# Fitting a nanobody to a helical face of an IS982 transposase

The site poses a problem of mixed chemistry. Its helices present leucine, isoleucine and phenylalanine side chains, with charged residues and loop backbone close by. A binder has to cover the nonpolar surface without stripping water from polar groups it cannot pair with.

The target is an IS982 family transposase from an unclassified Hydrotalea, possibly a single domain of it, and the binder is a nanobody. Every structure and outcome here is computed, and none is measured.

Target sequence: MHNIKTNFDKIVEVLKDILGEAVNEKGNFKRRGVVPRFSDIEVMALSFTAECLSIDSEHYLFSKLTSEYAVEFENIIGRRQYNDRRKFLFEKTE

Starting nanobody: QVQLVESGGGLVQAGGSLRLSCAASGRILRILLDGWFRQAQGKEREFVATIITPGGTTYYTNSVKGRFTISRDDATNTVYLQMNSLKPEDTAIYYCAALVVLSPGRNRGKLASYYWGQGTQVTVSS

Here is the predicted structure of the unmutated complex.
Amino acid sequence: MHNIKTNFDKIVEVLKDILGEAVNEKGNFKRRGVVPRFSDIEVMALSFTAECLSIDSEHYLFSKLTSEYAVEFENIIGRRQYNDRRKFLFEKTE
Amino acid sequence: QVQLVESGGGLVQAGGSLRLSCAASGRILRILLDGWFRQAQGKEREFVATIITPGGTTYYTNSVKGRFTISRDDATNTVYLQMNSLKPEDTAIYYCAALVVLSPGRNRGKLASYYWGQGTQVTVSS
């Protein structure tokens, strides 16, 4: 059975391996401030999970997260915050 | 399955340049990110660079920033590492890696899988 949680967990591990030096132990790129409950690695992993499962709608993605995966994604942020962070993380920031 | 093949390694003098290539082949629906790692004799594998396919965002380990550039040709599923101002400490086997969404086949469904190339030797002499 392929599902959001299974793909997410696999991608988190791959991203930690690939980006290990670039992110801190909590999975965030270098920045000052409050440590987010949903890390930068997790934001990226959720985005790649949606791509992997051909989920093109953020509304649909979050509908599934809240209805079917609430326990697995207790640390999830709001959809708007996710969208803003995703756009920031995937835009070039030199 | 998916195969990653590196090329472009070799022997070069310090200060020189090399361009590594990694071509991905197989039943690939999509490549989500590509990366380069290296392993020097007797040391652990270390991250070098990655490029994330949506948006083309790049990340580099500190020791190569400003000298190495990762790029990607989506038409050929090929990722490149342009290595400039090479130093003897850059000597290593360089491996590419990719997070790949496989085309559905007889498998259960879409799952991202992580693949490694076989490696290409880069030797930088003084």

Numbering is sequential along each chain and follows no antibody scheme. Each design is made from the best design so far.

## 1. Y114V

Y114V leaves the predicted hold on the target looser than that of the starting nanobody. Y114, in CDR3, lies against target V14 and I18, one helical turn apart. With valine there, the model cannot place the binder reliably. Valine is nonpolar but probably too short to span the surface that the ring covers. Y114 stays.

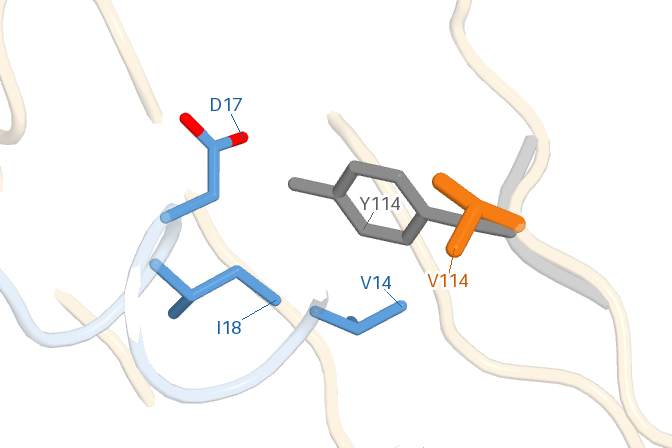
Y114V laid onto the earlier pose, with the old side chain in gray, the new one in orange and target V14, D17 and I18 in blue. The close-ups each come from a single predicted structure, whose polar contacts are dashed; the text goes by what most predictions agree on, which may be fewer bonds.

## 2. L99A/K110Q

Applied to the starting nanobody, L99A/K110Q is predicted to disfavor binding. Both positions are in CDR3: L99 touches target I11 and V14, while K110 rests on target C52 and hydrogen-bonds to target S54. The mutant has no dependable pose. Alanine removes nonpolar bulk and glutamine removes a charge, and either could be responsible. Neither is kept.

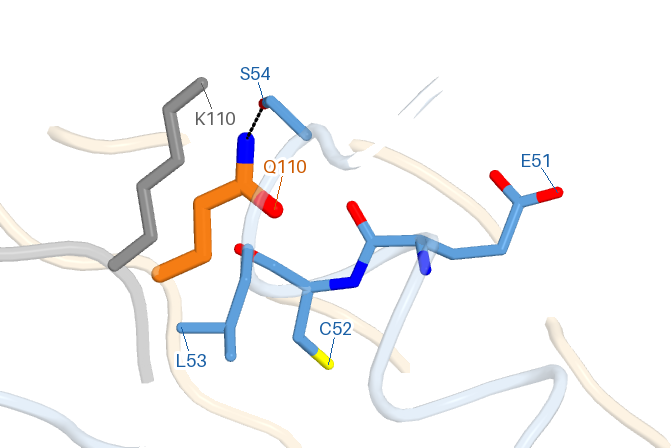
K110Q beside target E51, C52, L53 and S54.

## 3. T57I

T57I: no change in predicted binding. T57, in CDR2, hydrogen-bonds to the backbone of target F90 and E91 and leans on F90. Isoleucine touches both residues but gives up the hydrogen bonds, and binder T50 loses contact with target L19. The added packing may offset these losses, or the threonine's bonds may be worth little. The starting nanobody remains the best design so far.

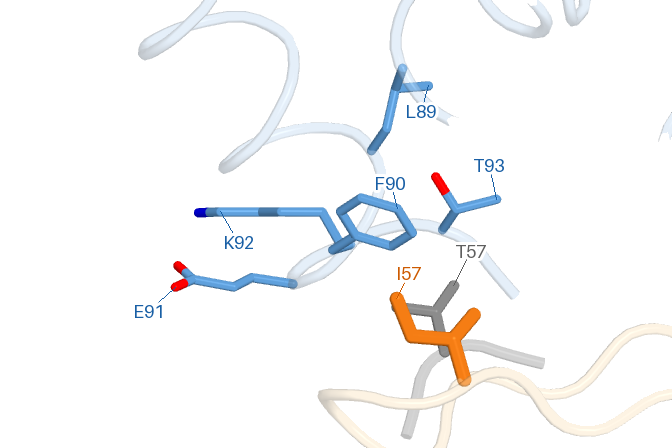
T57I beside the target stretch from L89 to T93.

## 4. I52G

Swapping in I52G is expected to make the nanobody a weaker binder. I52, in CDR2, sits against a hydrophobic cluster formed by target M44, F48 and F90. No convincing complex emerges for the mutant. Removing the whole side chain plausibly leaves this cluster uncovered and makes the loop more flexible. I52 is retained.

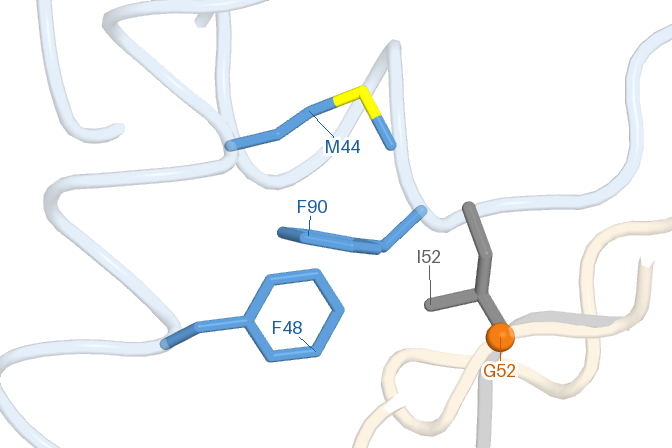
I52G laid onto the earlier pose, with target M44, F48 and F90.

## 5. L32K

The modelled complex bearing L32K is likely looser than that of the best design so far. L32, in CDR1, contacts target F48 and E51. A lysine could in principle pair with that glutamate, but there is no trustworthy pose to show such a pairing. The cost of partly burying a charge beside a phenyl ring is one possible explanation. The mutation is dropped.

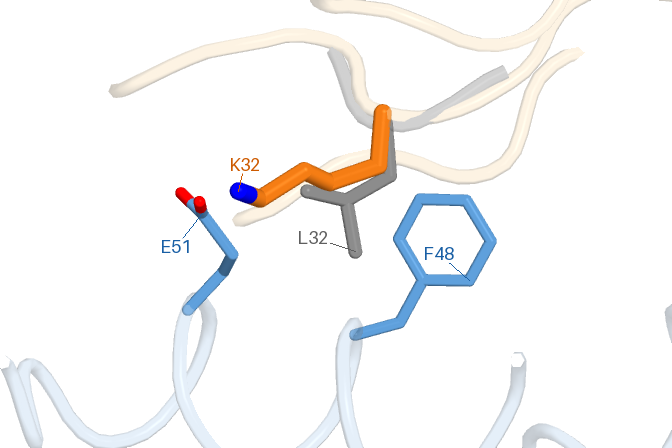
L32K laid onto the earlier pose, with target F48 and E51.

## 6. T57G

The T57G mutant looks like an improvement in the prediction. The threonine's contacts with target F90 and E91 give way to a hydrogen bond between the glycine backbone and that of target F90. Elsewhere, binder L99 gains contact with target F48.

Threonine and isoleucine, which perform alike here, both branch at the beta carbon. Removing that bulk may let the two backbones meet more comfortably. T57G is carried forward.

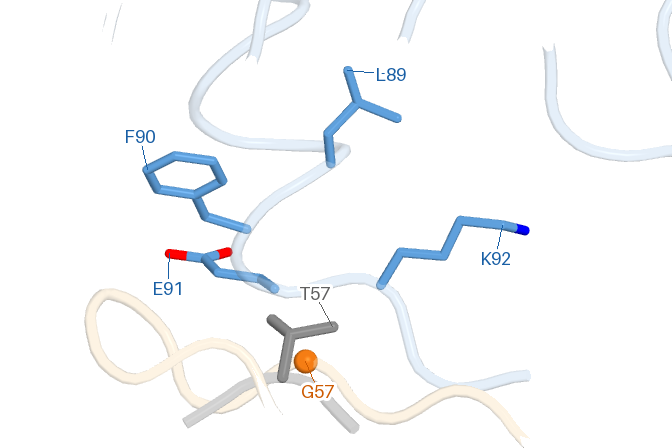
T57G beside target L89, F90, E91 and K92.

## 7. P54E

P54E leaves the computed hold on the target tighter than in the best design so far. P54, in CDR2, lies against target F48 and F90. Glutamate keeps the F90 contact and forms a salt bridge with target R86, though it also comes near the like charge of target E51. Its neighbor G55 gains a backbone-to-backbone hydrogen bond with target K92.

There are losses too: binder positions 52 and 54 no longer touch target F48, and binder K110 leaves target C52. The salt bridge and backbone pairing appear to outweigh these, perhaps helped by freeing the loop from proline's ring. P54E is kept.

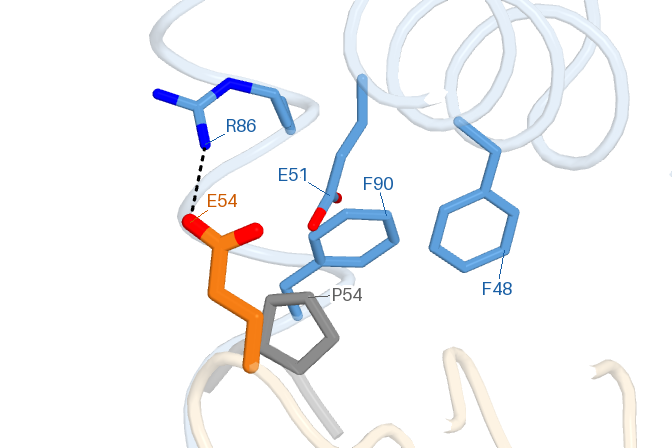
P54E among target F48, E51, R86 and F90.

## 8. G57A/V101I

Applied to the best design so far, G57A/V101I favors binding in the model. A57 preserves the backbone hydrogen bond to target F90 and adds packing against target F90 and E91, so a methyl group seems to fit here. In CDR3, V101 has no consistent partner, whereas the longer I101 reaches target E51 and C52.

Each mutation adds one carbon and some contact, and the gain cannot be assigned to either alone. Both go forward.

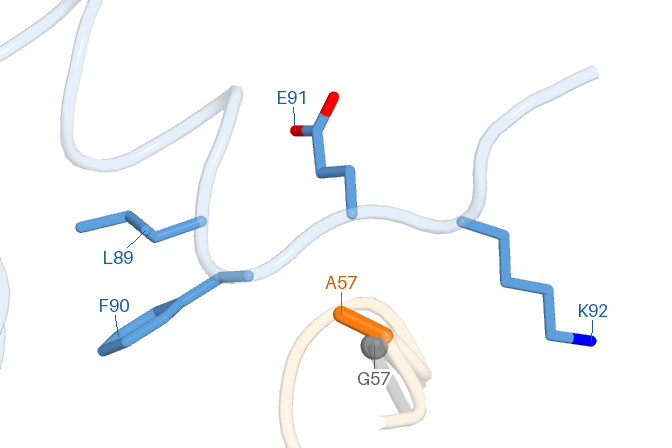
G57A beside target L89, F90, E91 and K92.

## 9. R108S

R108S: no change in computed binding. Neither arginine nor serine at this CDR3 position makes lasting contact with the target, which fits the indifference to losing a long, charged side chain. The mutation is not adopted in this step.

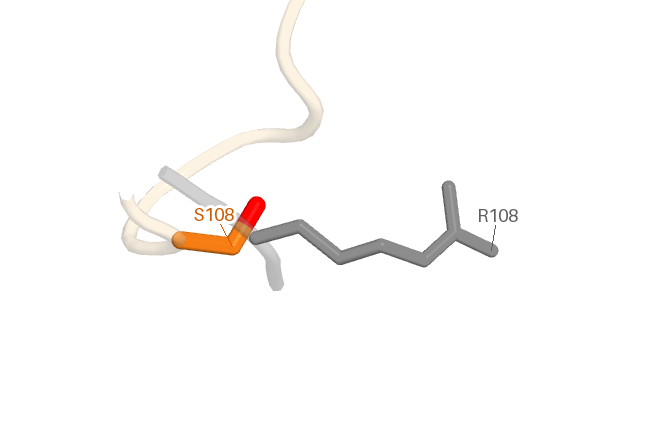
R108S with the old binder laid onto the new pose and no target residue close enough to draw.

## 10. Y59L/L99W

Swapping in Y59L/L99W is predicted to make the nanobody a far weaker binder. Y59, in CDR2, touches target F29 and hydrogen-bonds to the backbone of target L89. Binder L99 now lies against target V14 and F48.

The mutant cannot be placed with confidence. Leucine lacks the reach and hydroxyl of tyrosine, and tryptophan may be too large for the space at 99, but the two effects are not separable. Both mutations are discarded.

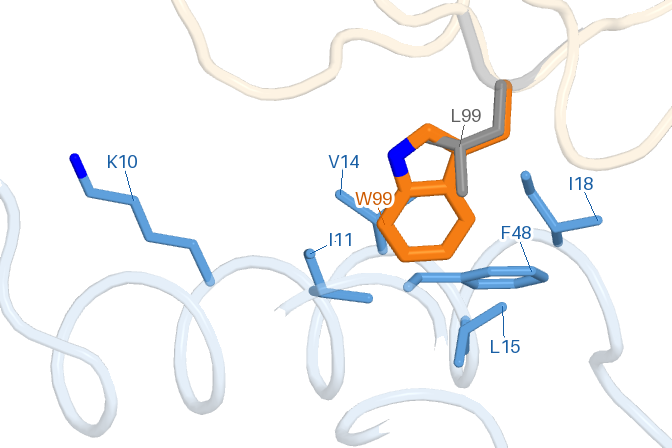
L99W laid onto the earlier pose, with target K10, I11, V14, L15, I18 and F48.

## 11. L32N/G55E/L99I

The predicted complex bearing L32N/G55E/L99I is likely much looser than that of the best design so far. Before mutation, L32 touches target F48, G55 pairs with the backbone of target K92, and L99 touches target V14 and F48.

With no reliable new pose, the explanation rests on chemistry alone. Asparagine puts a polar amide by an aromatic ring, glutamate restricts a flexible backbone and adds charge beside binder E54, and isoleucine moves a branch point. Any of these could contribute, and none is kept.

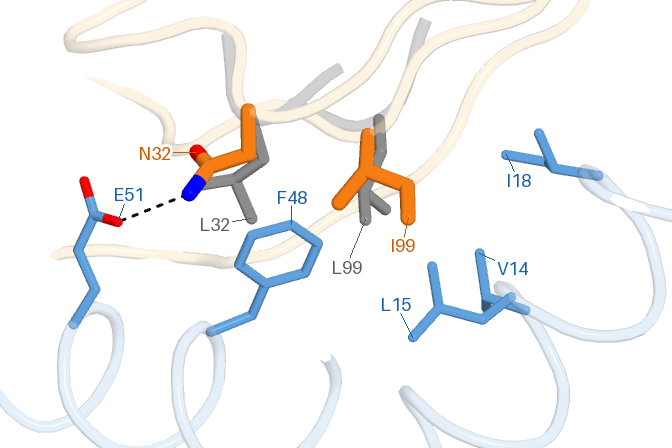
L99I and L32N with target V14, L15, I18, F48 and E51.

## 12. L32I/T50Y/E54D

The L32I/T50Y/E54D mutant looks like a large step backward in the prediction. In the parent, L32 contacts target F48, T50 of CDR2 contacts target L19, and E54 bridges to target R86 while lying near target E51.

The model finds no convincing arrangement for the mutant. Tyrosine may crowd the space that threonine occupies, aspartate may fall short of the arginine, and isoleucine may meet the ring differently. The individual costs are unknown, and all three are dropped.

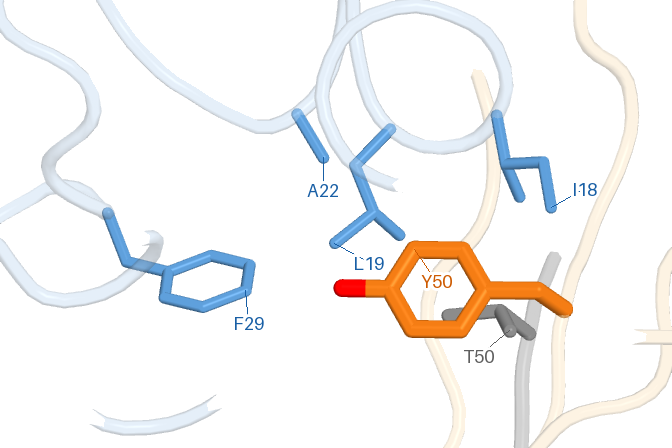
T50Y with target I18, L19, A22 and F29.

## 13. K110N/A112V

K110N/A112V leaves the modelled hold on the target tighter than in the best design so far. In CDR3, position 110 trades its hydrogen bond to target S54 for one to the backbone of target C52, and also packs against that cysteine. A112 touches only target I11, while V112 adds packing and a backbone hydrogen bond with target K10. Binder L33 shifts from target L15 to F48.

A shorter polar group and a slightly larger nonpolar one may together seat CDR3 more snugly. Both are carried forward.

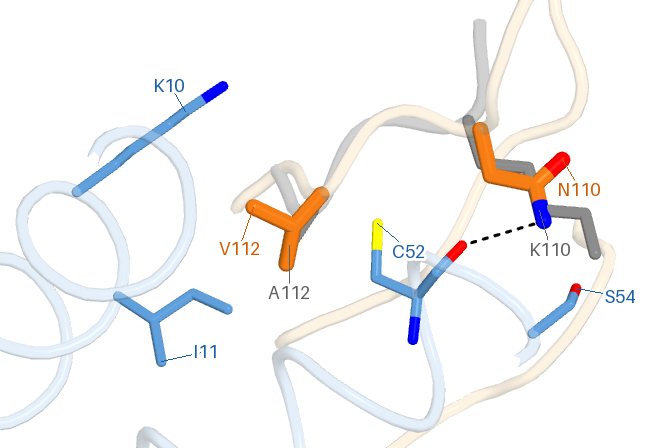
A112V and K110N with target K10, I11, C52 and S54.

## 14. L99W/V112W

Applied to the best design so far, L99W/V112W strongly disfavors predicted binding. W99 keeps target V14 and F48 and adds I11 and L15. W112 keeps target K10 and I11 and adds V14 and C52. However, the backbone hydrogen bond with target K10 disappears, and binder N110 loses both its hydrogen bond and its packing with target C52.

Touching more residues does not ensure a better fit. The two indoles probably prop CDR3 away from its polar partners. Neither is kept.

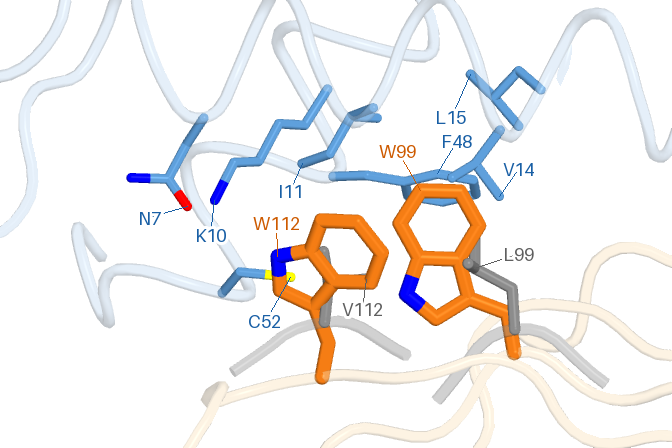
L99W and V112W with target N7, K10, I11, V14, L15, F48 and C52.

## 15. G109N

G109N: no change in expected binding. G109, in CDR3, has no stable contact, while asparagine reaches target H2. That histidine sits in a loop at the chain's beginning, where a contact may be too exposed or mobile to count for much. The best design so far is unchanged.

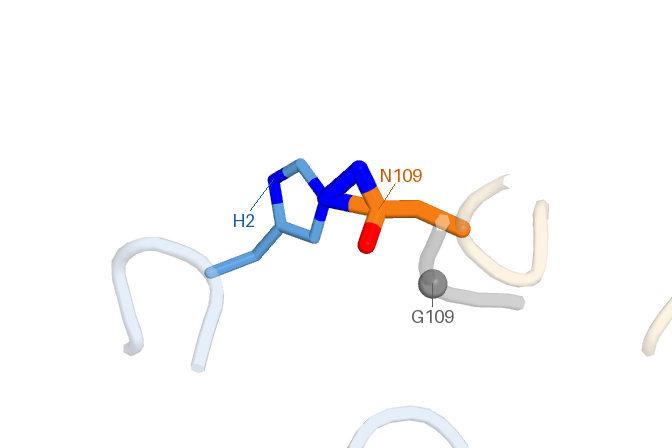
G109N beside target H2.

## 16. L33V/R108S/G109N

Swapping in L33V/R108S/G109N is predicted to make the nanobody a stronger binder. V33, in CDR1, touches target I18 and F48 just as leucine does. S108 has no steady partner, and N109 only grazes target H2.

The contacts change mostly elsewhere. In the binder framework, F37 gains target D17, F47 gains target I18 and G20, and E46 is no longer near the like charge of target E21. Binder L99 loses target F48. A smaller residue at 33 may let the framework settle differently. R108S and G109N are each neutral in earlier designs, which points toward L33V, but it is never tested alone and the combination may matter. All three are kept.

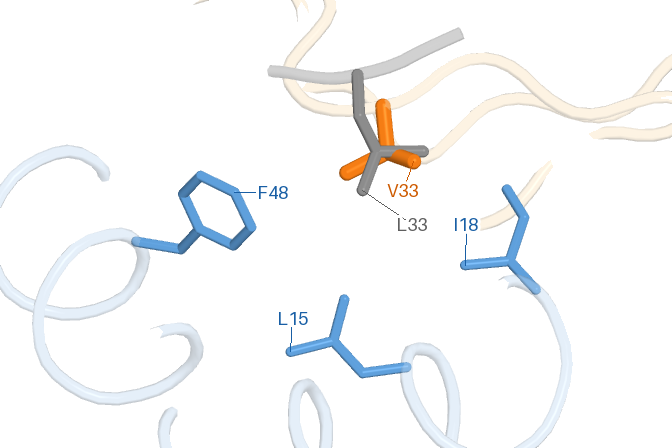
L33V with target L15, I18 and F48.

## The resulting nanobody

Design 16 is the best overall. It carries L33V/P54E/T57A/V101I/R108S/G109N/K110N/A112V relative to the start, is predicted to bind far better, and has a confidently modelled interface.

Final sequence: QVQLVESGGGLVQAGGSLRLSCAASGRILRILVDGWFRQAQGKEREFVATIITEGGATYYTNSVKGRFTISRDDATNTVYLQMNSLKPEDTAIYYCAALVILSPGRNSNNLVSYYWGQGTQVTVSS

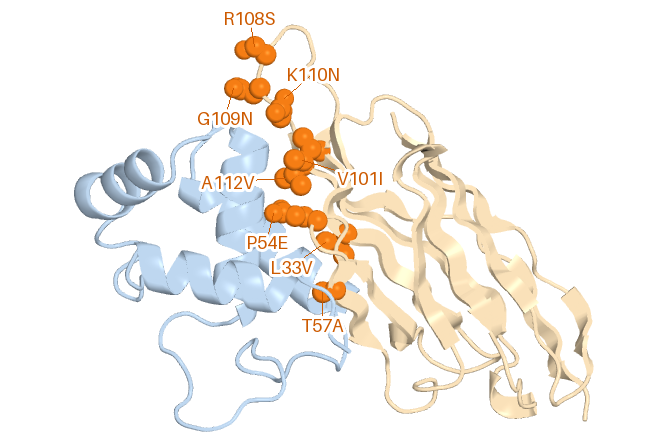
The whole final complex, with the target in pale blue, the binder in pale orange and the side chains that differ from the start as orange spheres.

## What this target wants from a binder

The predictions favor a nonpolar center built mostly from medium-sized side chains. Binder L32 and V33 cover target F48, I52 meets target M44 and F90, and L99 meets target V14. Aromatic residues extend this surface: binder Y114 spans target V14 to I18, framework F37 and F47 join it at target I18, and binder Y59 reaches target F29. Single mutations support L32, I52 and Y114 most directly.

Around that center, the predictions favor well-placed polar partners. Binder E54 pairs with target R86, and binder R30 with target E51. Glycines at binder 55 and 56, with glycine or alanine at 57, suit backbone pairing with target F90 and K92. In CDR3, modest changes succeed as parts of pairs, giving I101 against target E51 and C52, N110 at the backbone of target C52, and V112 against target K10 and I11.

The predictions argue against cutting binder I52 to glycine or Y114 to valine, and against lysine at 32. Every design that replaces L99 fares worse, although each carries other mutations too. Paired tryptophans at binder 99 and 112 are also best avoided, since their extra contact comes with lost hydrogen bonds and much weaker predicted binding.